# Redesigning a nanobody against a halobacterial protein

The target is a halobacterial output domain-containing protein from Natrialbaceae.

Target sequence: MDDDRATTDDEIERLRSRPPGHDSDDPYEDVTLETLPDWWAQAVRLFENHNLRPFRPSRFADGELTHEVVDRLERDFDVTIRIAGVDVRYGDDWTVFVDDELVASIPRRRSRDGHTVFERSSAEFESIIRSGVGDQ

Starting nanobody, numbered sequentially along the chain: QVQLAETGGGLVQPGGARTLSCAASESVRGADYMGWYRQAPGKPRELVAEISNGGVTKYGDSLKGRFTISRDNAANTVNLQMNNLAPEDTALYYCNAIVIIPRLDYVYWGQGTQVTVSS

A model of the two together, with the target as the first chain:
């Protein structure tokens, strides 16, 4: 049991710590999907089921995973955060909502390995969320 | 390319009923949420109804239980049954779909279908 947990943590840490642009063509080749968090495993399976390129989670400019940053900020500020692209094409800015109110528009790029990377650090994004909450 | 196509609009008598239908393309099959919004002239777009992939529904506050949303995953459609229509229901009705790829909401809108309730 404990050996399985250590192995699981090692697999997740390797995936989490990879900088954008450095993933292999199949980053999940040696990964047991059941060891990933549900949001991650579900996304991987969805992409596989549709014969898409392997799922690559979005990140902020400092490399932090978007999902983890947003989860943390939702807890810290007791709000709902959405990052939405409305009929977007590559290169379009994305809209940030806090409790259904528009607070910002943020640019994104795609790394060479296929991650979506927002052109804001996680600290800059947190500042945007904090300002949006304060205006309420 | 058109991802969502609405049908079922038109002129209807007060007290009448109408079903709107939205056909989704394969690229948005299995969307996490599908729904209907409406916009009357000079007013903001407002939620009419939303239904999750798992069948959980949410309705706009102003509808007084007169509208029912349903989703057919096999046909890749979402429908809005509207009953006891009144002139205040006159609006352009938009289908939407939301595909969530953690933590990115890809939002798609149809072109809209006009519902006009005669006075």
């Amino acid at each position: 049991m404990d050996d399985d947990r250590a192995t699981t943590d090692d697999e997740i840490e390797r995936l989490r710590s990879r900088p954008p642009g450095h993933d292999s063509d199949d980053p999940y080749e040696d990964v047991t999907l059941e060891t990933l968090p549900d949001w991650w495993a579900q996304a991987v399976r969805l992409f596989e089921n549709h014969n898409l390129r392997p799922f690559r989670p979005s990140r902020f400019a400092d490399g932090e995973l978007t999902h983890e940053v947003v989860d943390r900020l939702e807890r810290d500020f007791d709000v709902t955060i959405r990052i939405a692209g409305v009929d977007v094409r590559y290169g379009d800015d994305w809209t940030v909502f806090v409790d259904d109110e528009l607070v910002a528009s943020i640019p994104r790029r795609r790394s060479r390995d296929g991650h979506t990377v927002f052109e804001r650090s996680s600290a800059e994004f947190e500042s945007i969320i904090r300002s949006g909450v304060g205006d309420q | 390319q058109v991802q969502l196509a609405e049908t079922g609009g038109g002129l209807v008598q007060p007290g009448g009923a109408r079903t709107l239908s939205c056909a989704a393309s394969e690229s948005v099959r299995g969307a996490d949420y599908m729904g209907w919004y409406r916009q009357a002239p000079g007013k903001p777009r407002e939620l009419v109804a939303e239904i999750s992939n798992g069948g959980v529904t949410k309705y706009g506050d102003s509808l007084k239980g007169r509208f029912t949303i349903s989703r057919d995953n096999a046909a890749n459609t979402v429908n809005l049954q509207m009953n006891n229509l009144a002139p205040e229901d006159t609006a352009l009705y938009y289908c939407n779909a939301i595909v969530i790829i953690p933590r990115l909401d890809y939002v798609y809108w149809g072109q809209g279908t006009q519902v006009t309730v005669s006075s």

All structures here are modeled, and the effects on binding are estimates that no experiment has tested.

## 1. Pro102Arg, Leu104Phe, Val107Met

In the binder's CDR3 loop, Pro102 rests against target Trp39, Ala43 and Phe55, Leu104 nestles among target Ile83, Trp94 and Phe118, and Val107 pairs with a target strand. What happens if all three grow?

Binding is predicted to weaken sharply. No reliable complex emerges, perhaps because arginine or phenylalanine fits these hydrophobic sites poorly.

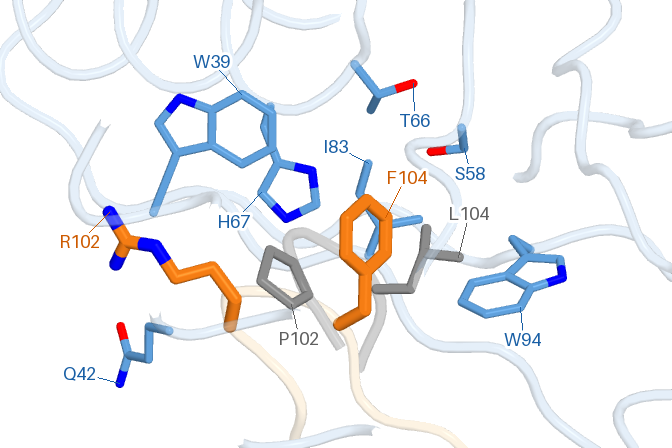
Leu104Phe and Pro102Arg, with old side chains in gray, new ones in orange, and target residues including Trp39 and Trp94 in blue. In every panel, a dashed line is a polar contact in that particular model; the description keeps to bonds found in a majority of the models.

## 2. Ile101Met, Arg103Lys, Asp105Arg

Binder Ile101 touches target Phe47 and Phe55, Arg103 forms salt bridges with target Asp71 and Glu74, and Asp105 makes backbone hydrogen bonds with target Ile83 and Gly85. How do two conservative replacements and a charge reversal fare?

They bring a large predicted loss, with no dependable binding mode. Arg105 may be repelled by nearby target Arg82.

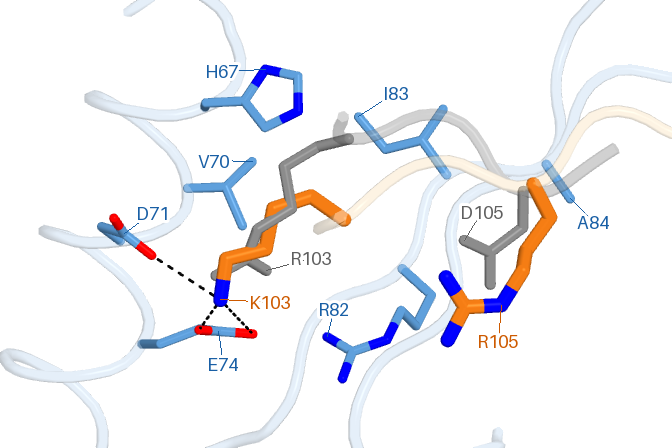
Arg103Lys and Asp105Arg, with target Asp71, Glu74 and Arg82.

## 3. Pro102Trp, Val107Glu

What if binder Pro102, beside target Trp39 and Phe55, turns aromatic, while Val107, against target Val86, turns acidic?

The predicted loss is large, and the binder's placement becomes uncertain. Tryptophan may be too bulky, and glutamate ill suited to a nonpolar neighbor.

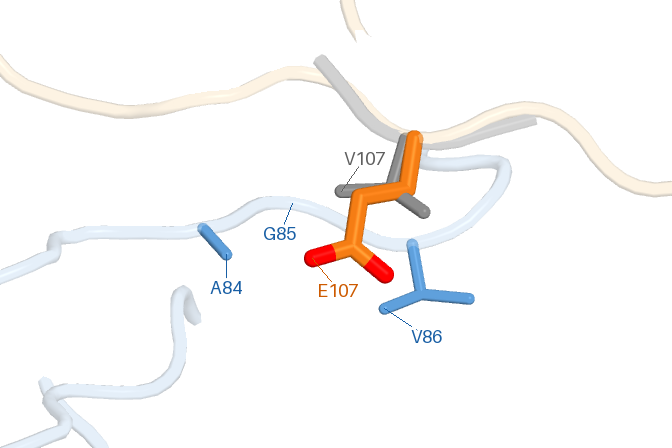
Val107Glu overlaid on the working design's pose, with target Ala84, Gly85 and Val86.

## 4. Asp105Glu, Tyr106Arg, Tyr108Arg

Binder Asp105 lies over target Ala84, Tyr106 leans on target Val88 and Trp94, and Tyr108 grazes target Asp87. What do a longer acid and two arginines do?

Predicted binding is about unchanged, and the starting nanobody remains the working design. In a shifted pose, Glu105 keeps the backbone bonds and adds a salt bridge to target Arg82. Arg108 settles against target Asp87, while Arg106 only brushes the tyrosine's former partners. These effects may cancel.

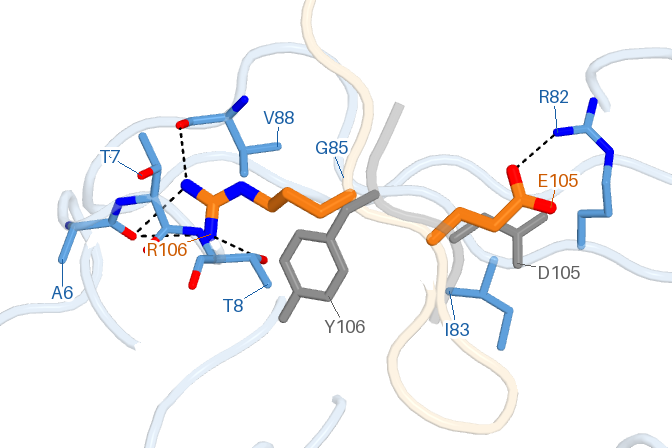
Asp105Glu and Tyr106Arg, with target Arg82, Gly85 and Val88.

## 5. Arg103Ser, Leu104Pro, Tyr106His

Binder Arg103 reaches target Asp71 and Glu74, while Leu104 and Tyr106 both contact target Trp94. What follows when all three shrink?

This mutant is predicted to weaken binding greatly and has no trustworthy pose. Likely reasons are that serine cannot form salt bridges and that proline distorts the neighboring backbone pairing.

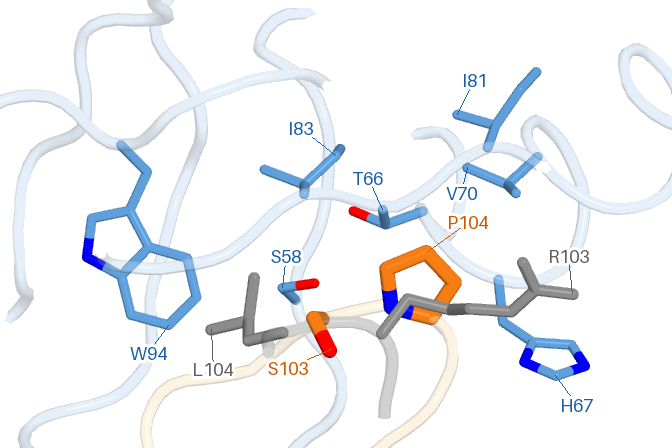
Arg103Ser and Leu104Pro, with target His67, Val70 and Trp94.

## 6. Leu104Phe, Asp105Glu

Binder Leu104 occupies the pocket lined by target Ile83, Trp94 and Phe118, and Asp105 runs along the target strand. How does enlarging both turn out?

It gives a large predicted loss and no credible complex. Since Glu105 is tolerated in mutant 4, suspicion falls on phenylalanine, whose rigid ring may crowd the pocket.

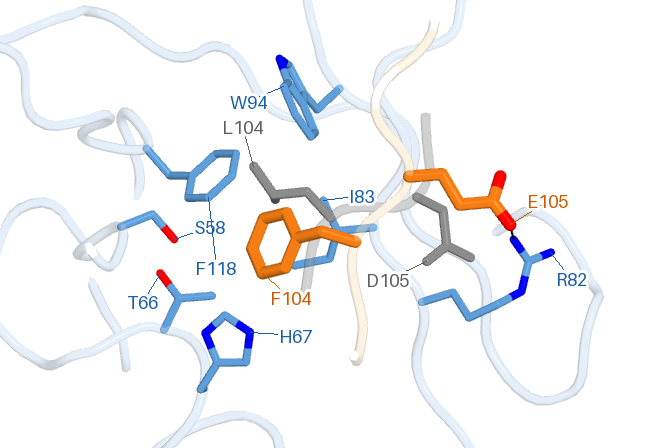
Leu104Phe and Asp105Glu, with target Arg82, Trp94 and Phe118.

## 7. Leu104Gln, Asp105Ser, Tyr106Lys

Suppose binder Leu104 and Tyr106, both against target Trp94, become more polar, and Asp105, over target Ala84, loses its charge. What then?

Binding is predicted to weaken markedly, with no clear docking position. The nonpolar surface around target Trp94 probably cannot repay the cost of stripping water from glutamine and lysine.

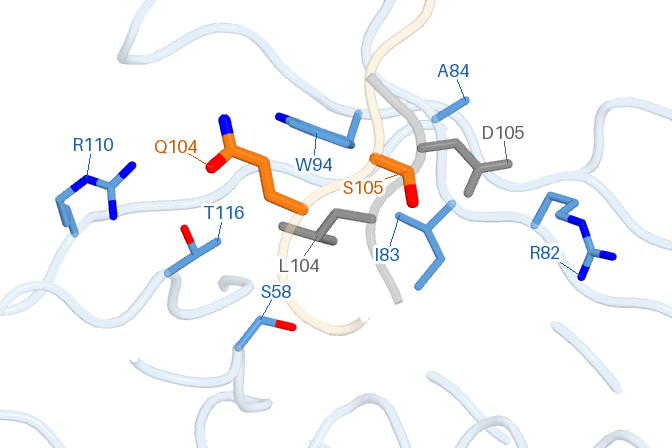
Leu104Gln and Asp105Ser overlaid on the working design's pose, with target Arg82, Ile83 and Trp94.

## 8. Arg103Tyr, Tyr106Trp

Binder Arg103 crosses target His67 and Val70 to reach two acids, and Tyr106 meets target Val88 and Trp94. What does more aromatic surface bring?

The result is a large predicted loss, with the complex unresolved. Removing the positive charge is a plausible cause, though tryptophan's bulk may contribute.

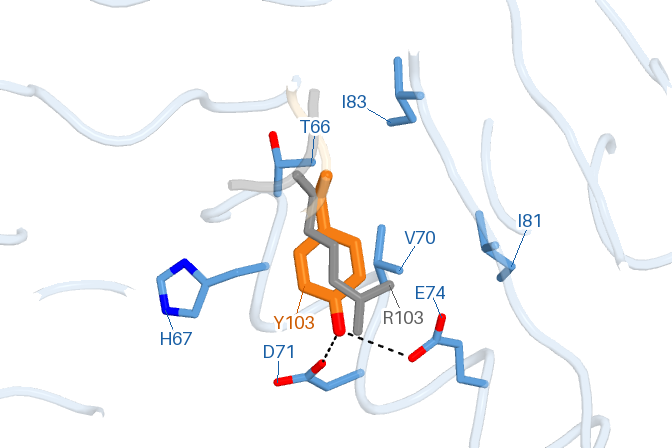
Arg103Tyr, with target His67, Val70, Asp71 and Glu74.

## 9. Asp105Phe, Tyr106Trp, Val107Leu

Binder Asp105 and Val107 hydrogen-bond to the target strand, flanking Tyr106 on target Trp94. How does this stretch respond to three bigger side chains?

Binding is predicted to weaken severely, and no convincing arrangement appears. Added bulk may hold the two backbones apart.

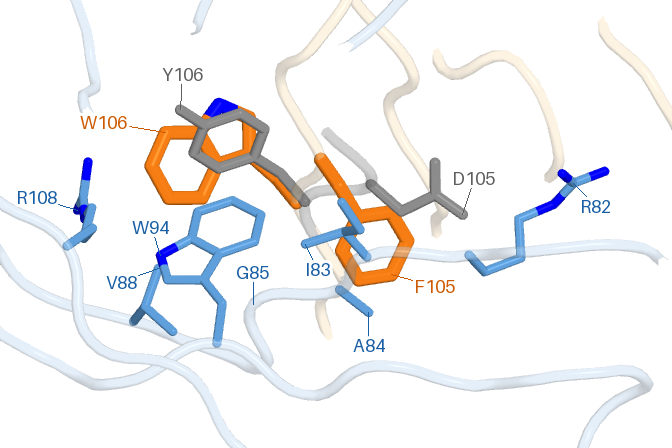
Asp105Phe and Tyr106Trp overlaid on the working design's pose, with target Ala84, Val88 and Trp94.

## 10. Arg103Lys, Val107Gly, Tyr108Gly

Binder Arg103 pairs with target Asp71 and Glu74, Val107 touches target Val86, and Tyr108 skims target Asp87. What comes of a lysine and two glycines?

A large predicted loss follows, leaving no reliable pose. The glycines remove side-chain contact and probably make the pairing segment too flexible.

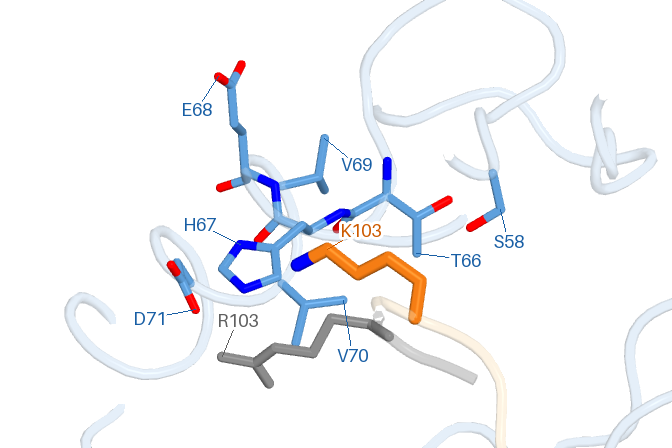
Arg103Lys overlaid on the working design's pose, with target His67, Val70 and Asp71.

## 11. Pro102Val, Arg103Lys

Binder Pro102 contacts target Trp39, Ala43 and Phe55, next to the salt bridges of Arg103. What if valine and lysine take their places?

This is a predicted gain, and the mutant becomes the working design. Val102 trades target Ala43 for His67, Lys103 keeps both salt bridges, and binder Asp105 now touches target Arg82. Removing the proline ring may let the loop settle better, though neither replacement is tested alone. Lysine's fit here suggests that the accompanying replacements drive the losses in mutants 2 and 10.

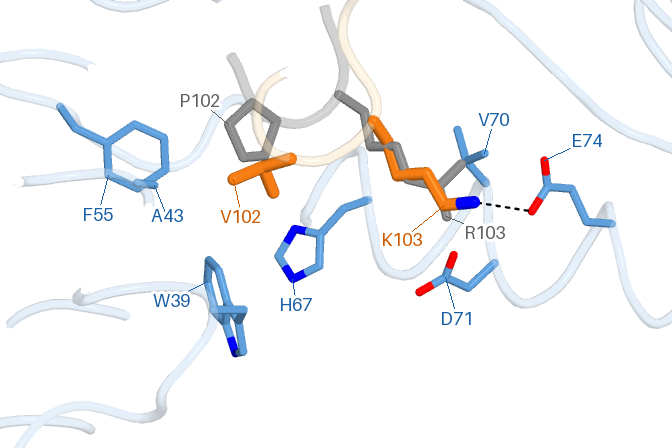
Arg103Lys and Pro102Val, with target Trp39, Phe55, Asp71 and Glu74.

## 12. Val28Ala, Val99Leu, Val107Ile

Binder Val28, in CDR1, grazes target His50, Val99 rests against that histidine, and Val107 contacts target Val86. What happens when the first valine shrinks and the others each gain a carbon?

The replacements are predicted to strengthen binding, and all are carried forward. Ala28 and Leu99 keep their predecessors' contacts. Ile107 retains the backbone bonds and also reaches target Ala84, while binder Tyr108 closes on target Asp87. Fuller coverage of the strand may explain the gain.

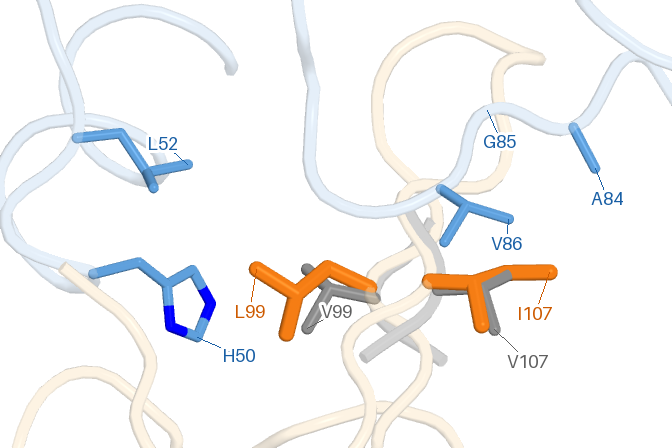
Val107Ile and Val99Leu, with target His50, Ala84 and Val86.

## 13. Arg29Asn, Val102Ala, Tyr106Lys

Binder Arg29 brushes target His50, Val102 meets target Trp39, Phe55 and His67, and Tyr106 now touches target Phe47, Val88 and Trp94. Where do two shorter side chains and a lysine lead?

They lead to a large predicted loss and an uncertain placement. Alanine and lysine probably cover these aromatic patches poorly, although arginine at 106 is tolerated in mutant 4.

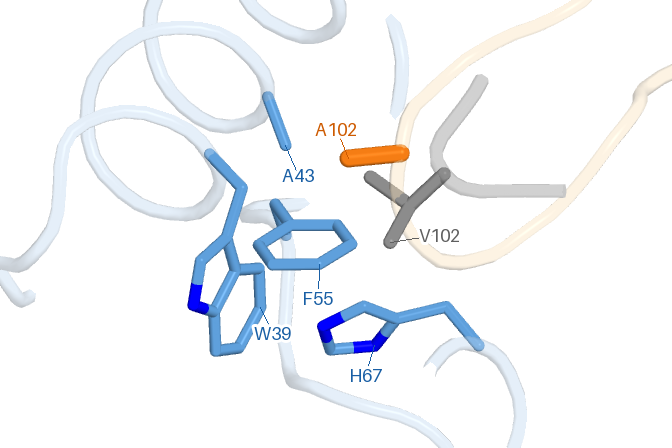
Val102Ala overlaid on the working design's pose, with target Trp39, Phe55 and His67.

## 14. Arg29Lys, Leu99Val, Tyr108Arg

Binder Leu99 and, more lightly, Arg29 touch target His50, while Tyr108 lies on target Asp87 and Val88. What about trimming the first two and facing that aspartate with arginine?

Binding is predicted to weaken substantially. Arg108 stays against target Asp87 and hydrogen-bonds to the Val88 backbone, and binder Trp109 gains a hydrogen bond too. Lys29 still skims target His50, but Val99 loses it, and binder Tyr106 leaves target Phe47 and Val88. The lost packing seems to outweigh the new bonds.

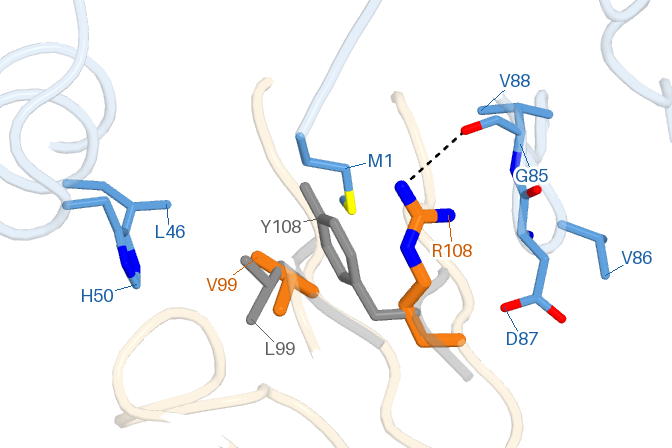
Tyr108Arg and Leu99Val, with target His50, Asp87 and Val88.

## 15. Leu99Met, Val102Thr, Lys103His

Binder Leu99 contacts target His50, Val102 sits by target Trp39 and Phe55, and Lys103 bridges to target Asp71 and Glu74. How do methionine, threonine and histidine compare?

The predicted loss is large. Met99 keeps its contact, while Thr102 hydrogen-bonds to target Gln42 but gives up Phe55. His103 makes hydrogen bonds in place of the salt bridges, and binder Leu104 loses target Phe118. Again, extra hydrogen bonds appear to be poor compensation.

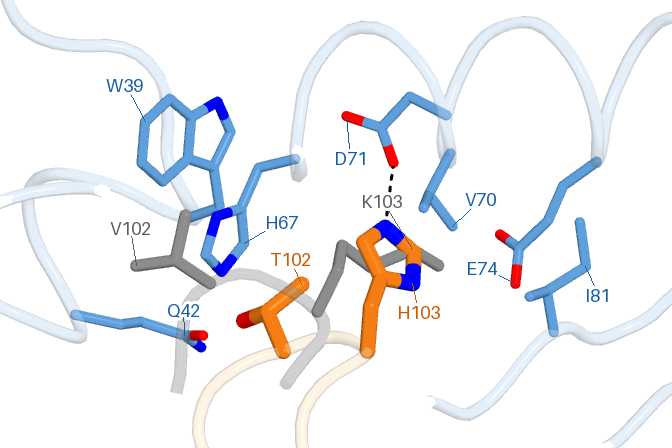
Lys103His and Val102Thr, with target Trp39, Gln42, Asp71 and Glu74.

## 16. Val56Ser, Val102Pro, Lys103Arg

Binder Val56, in CDR2, has no lasting contact with the target. What if it becomes serine while Val102, by target Trp39, and Lys103, by the target's two acids, revert to their starting residues?

This mutant is predicted to weaken binding greatly and yields no dependable complex. Undoing mutant 11 may contribute, but the starting nanobody docks with Pro102 and Arg103, so the contacts do not explain a loss this large.

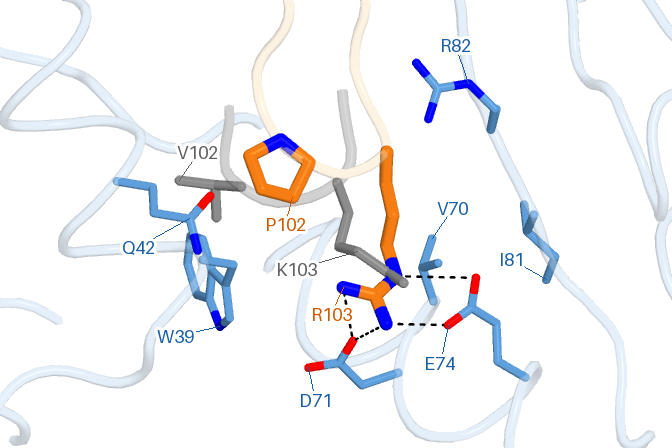
Lys103Arg and Val102Pro, with target Trp39, Asp71 and Glu74.

## 17. Gly30Pro, Asn53Leu, Val102Leu

Binder Gly30 skims target His50, Asn53 has no consistent partner on the target, and Val102 touches target Trp39, Phe55 and His67. What do a proline and two leucines change?

They give a predicted gain and enter the working design. Leu102 keeps valine's partners and adds target Ala43. Pro30 and Leu53 gain no contacts, but binder Ala28 now bonds to the backbone of target Asn49. Binder Tyr106 and Ile107 lose target Val88 and Ala84, respectively. Leucine at 102 may fill its site better and proline may steady CDR1, but their shares cannot be separated.

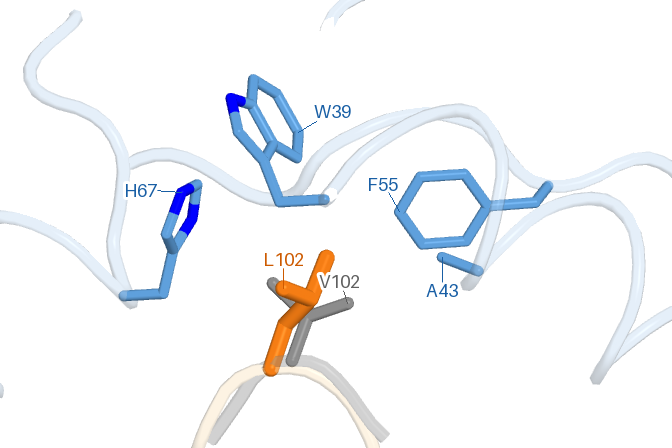
Val102Leu, with target Trp39, Ala43, Phe55 and His67.

## What this target wants from a binder

Mutant 17 is the best design overall, a large predicted gain over the start. It carries Val28Ala, Gly30Pro, Asn53Leu, Val99Leu, Pro102Leu, Arg103Lys and Val107Ile.

Final nanobody: QVQLAETGGGLVQPGGARTLSCAASESARPADYMGWYRQAPGKPRELVAEISLGGVTKYGDSLKGRFTISRDNAANTVNLQMNNLAPEDTALYYCNAILIILKLDYIYWGQGTQVTVSS

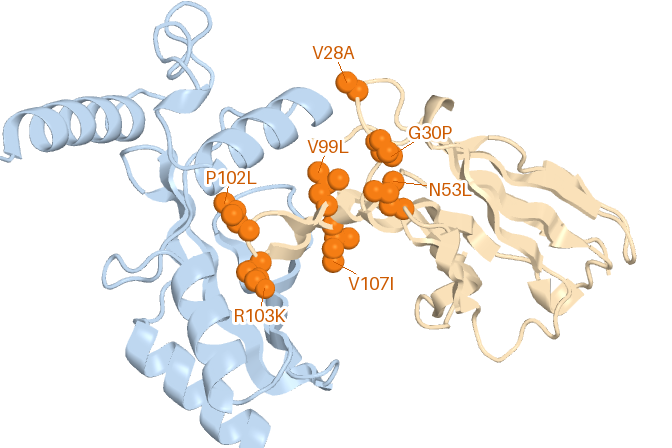
The final complex, with the target in pale blue, the binder in pale orange, and side chains that differ from the start as orange spheres.

The predictions favor an interface carried by CDR3, with binder positions 105 and 107 paired to the backbone of target Ile83, Gly85 and Asp87. An acid at 105 complements target Arg82, and isoleucine at 107 suits target Val86. Position 102 does best with a medium-sized aliphatic side chain against target Trp39 and Phe55, and 103 with a positive charge for target Asp71 and Glu74. Binder Leu104 and Tyr106 are worth keeping against target Trp94, as is Ile101 against target Phe47. Binder Leu99 and CDR1 extend the interface around target His50.

Because replacements always come in groups, the cautions are inferences. Every mutant that changes Leu104 or removes the charge at 103 suffers a large predicted loss. The predictions also disfavor very bulky, tiny or polar residues at 102, glycine or an acid at 107, and hydrogen bonds gained at the expense of hydrophobic packing or salt bridges.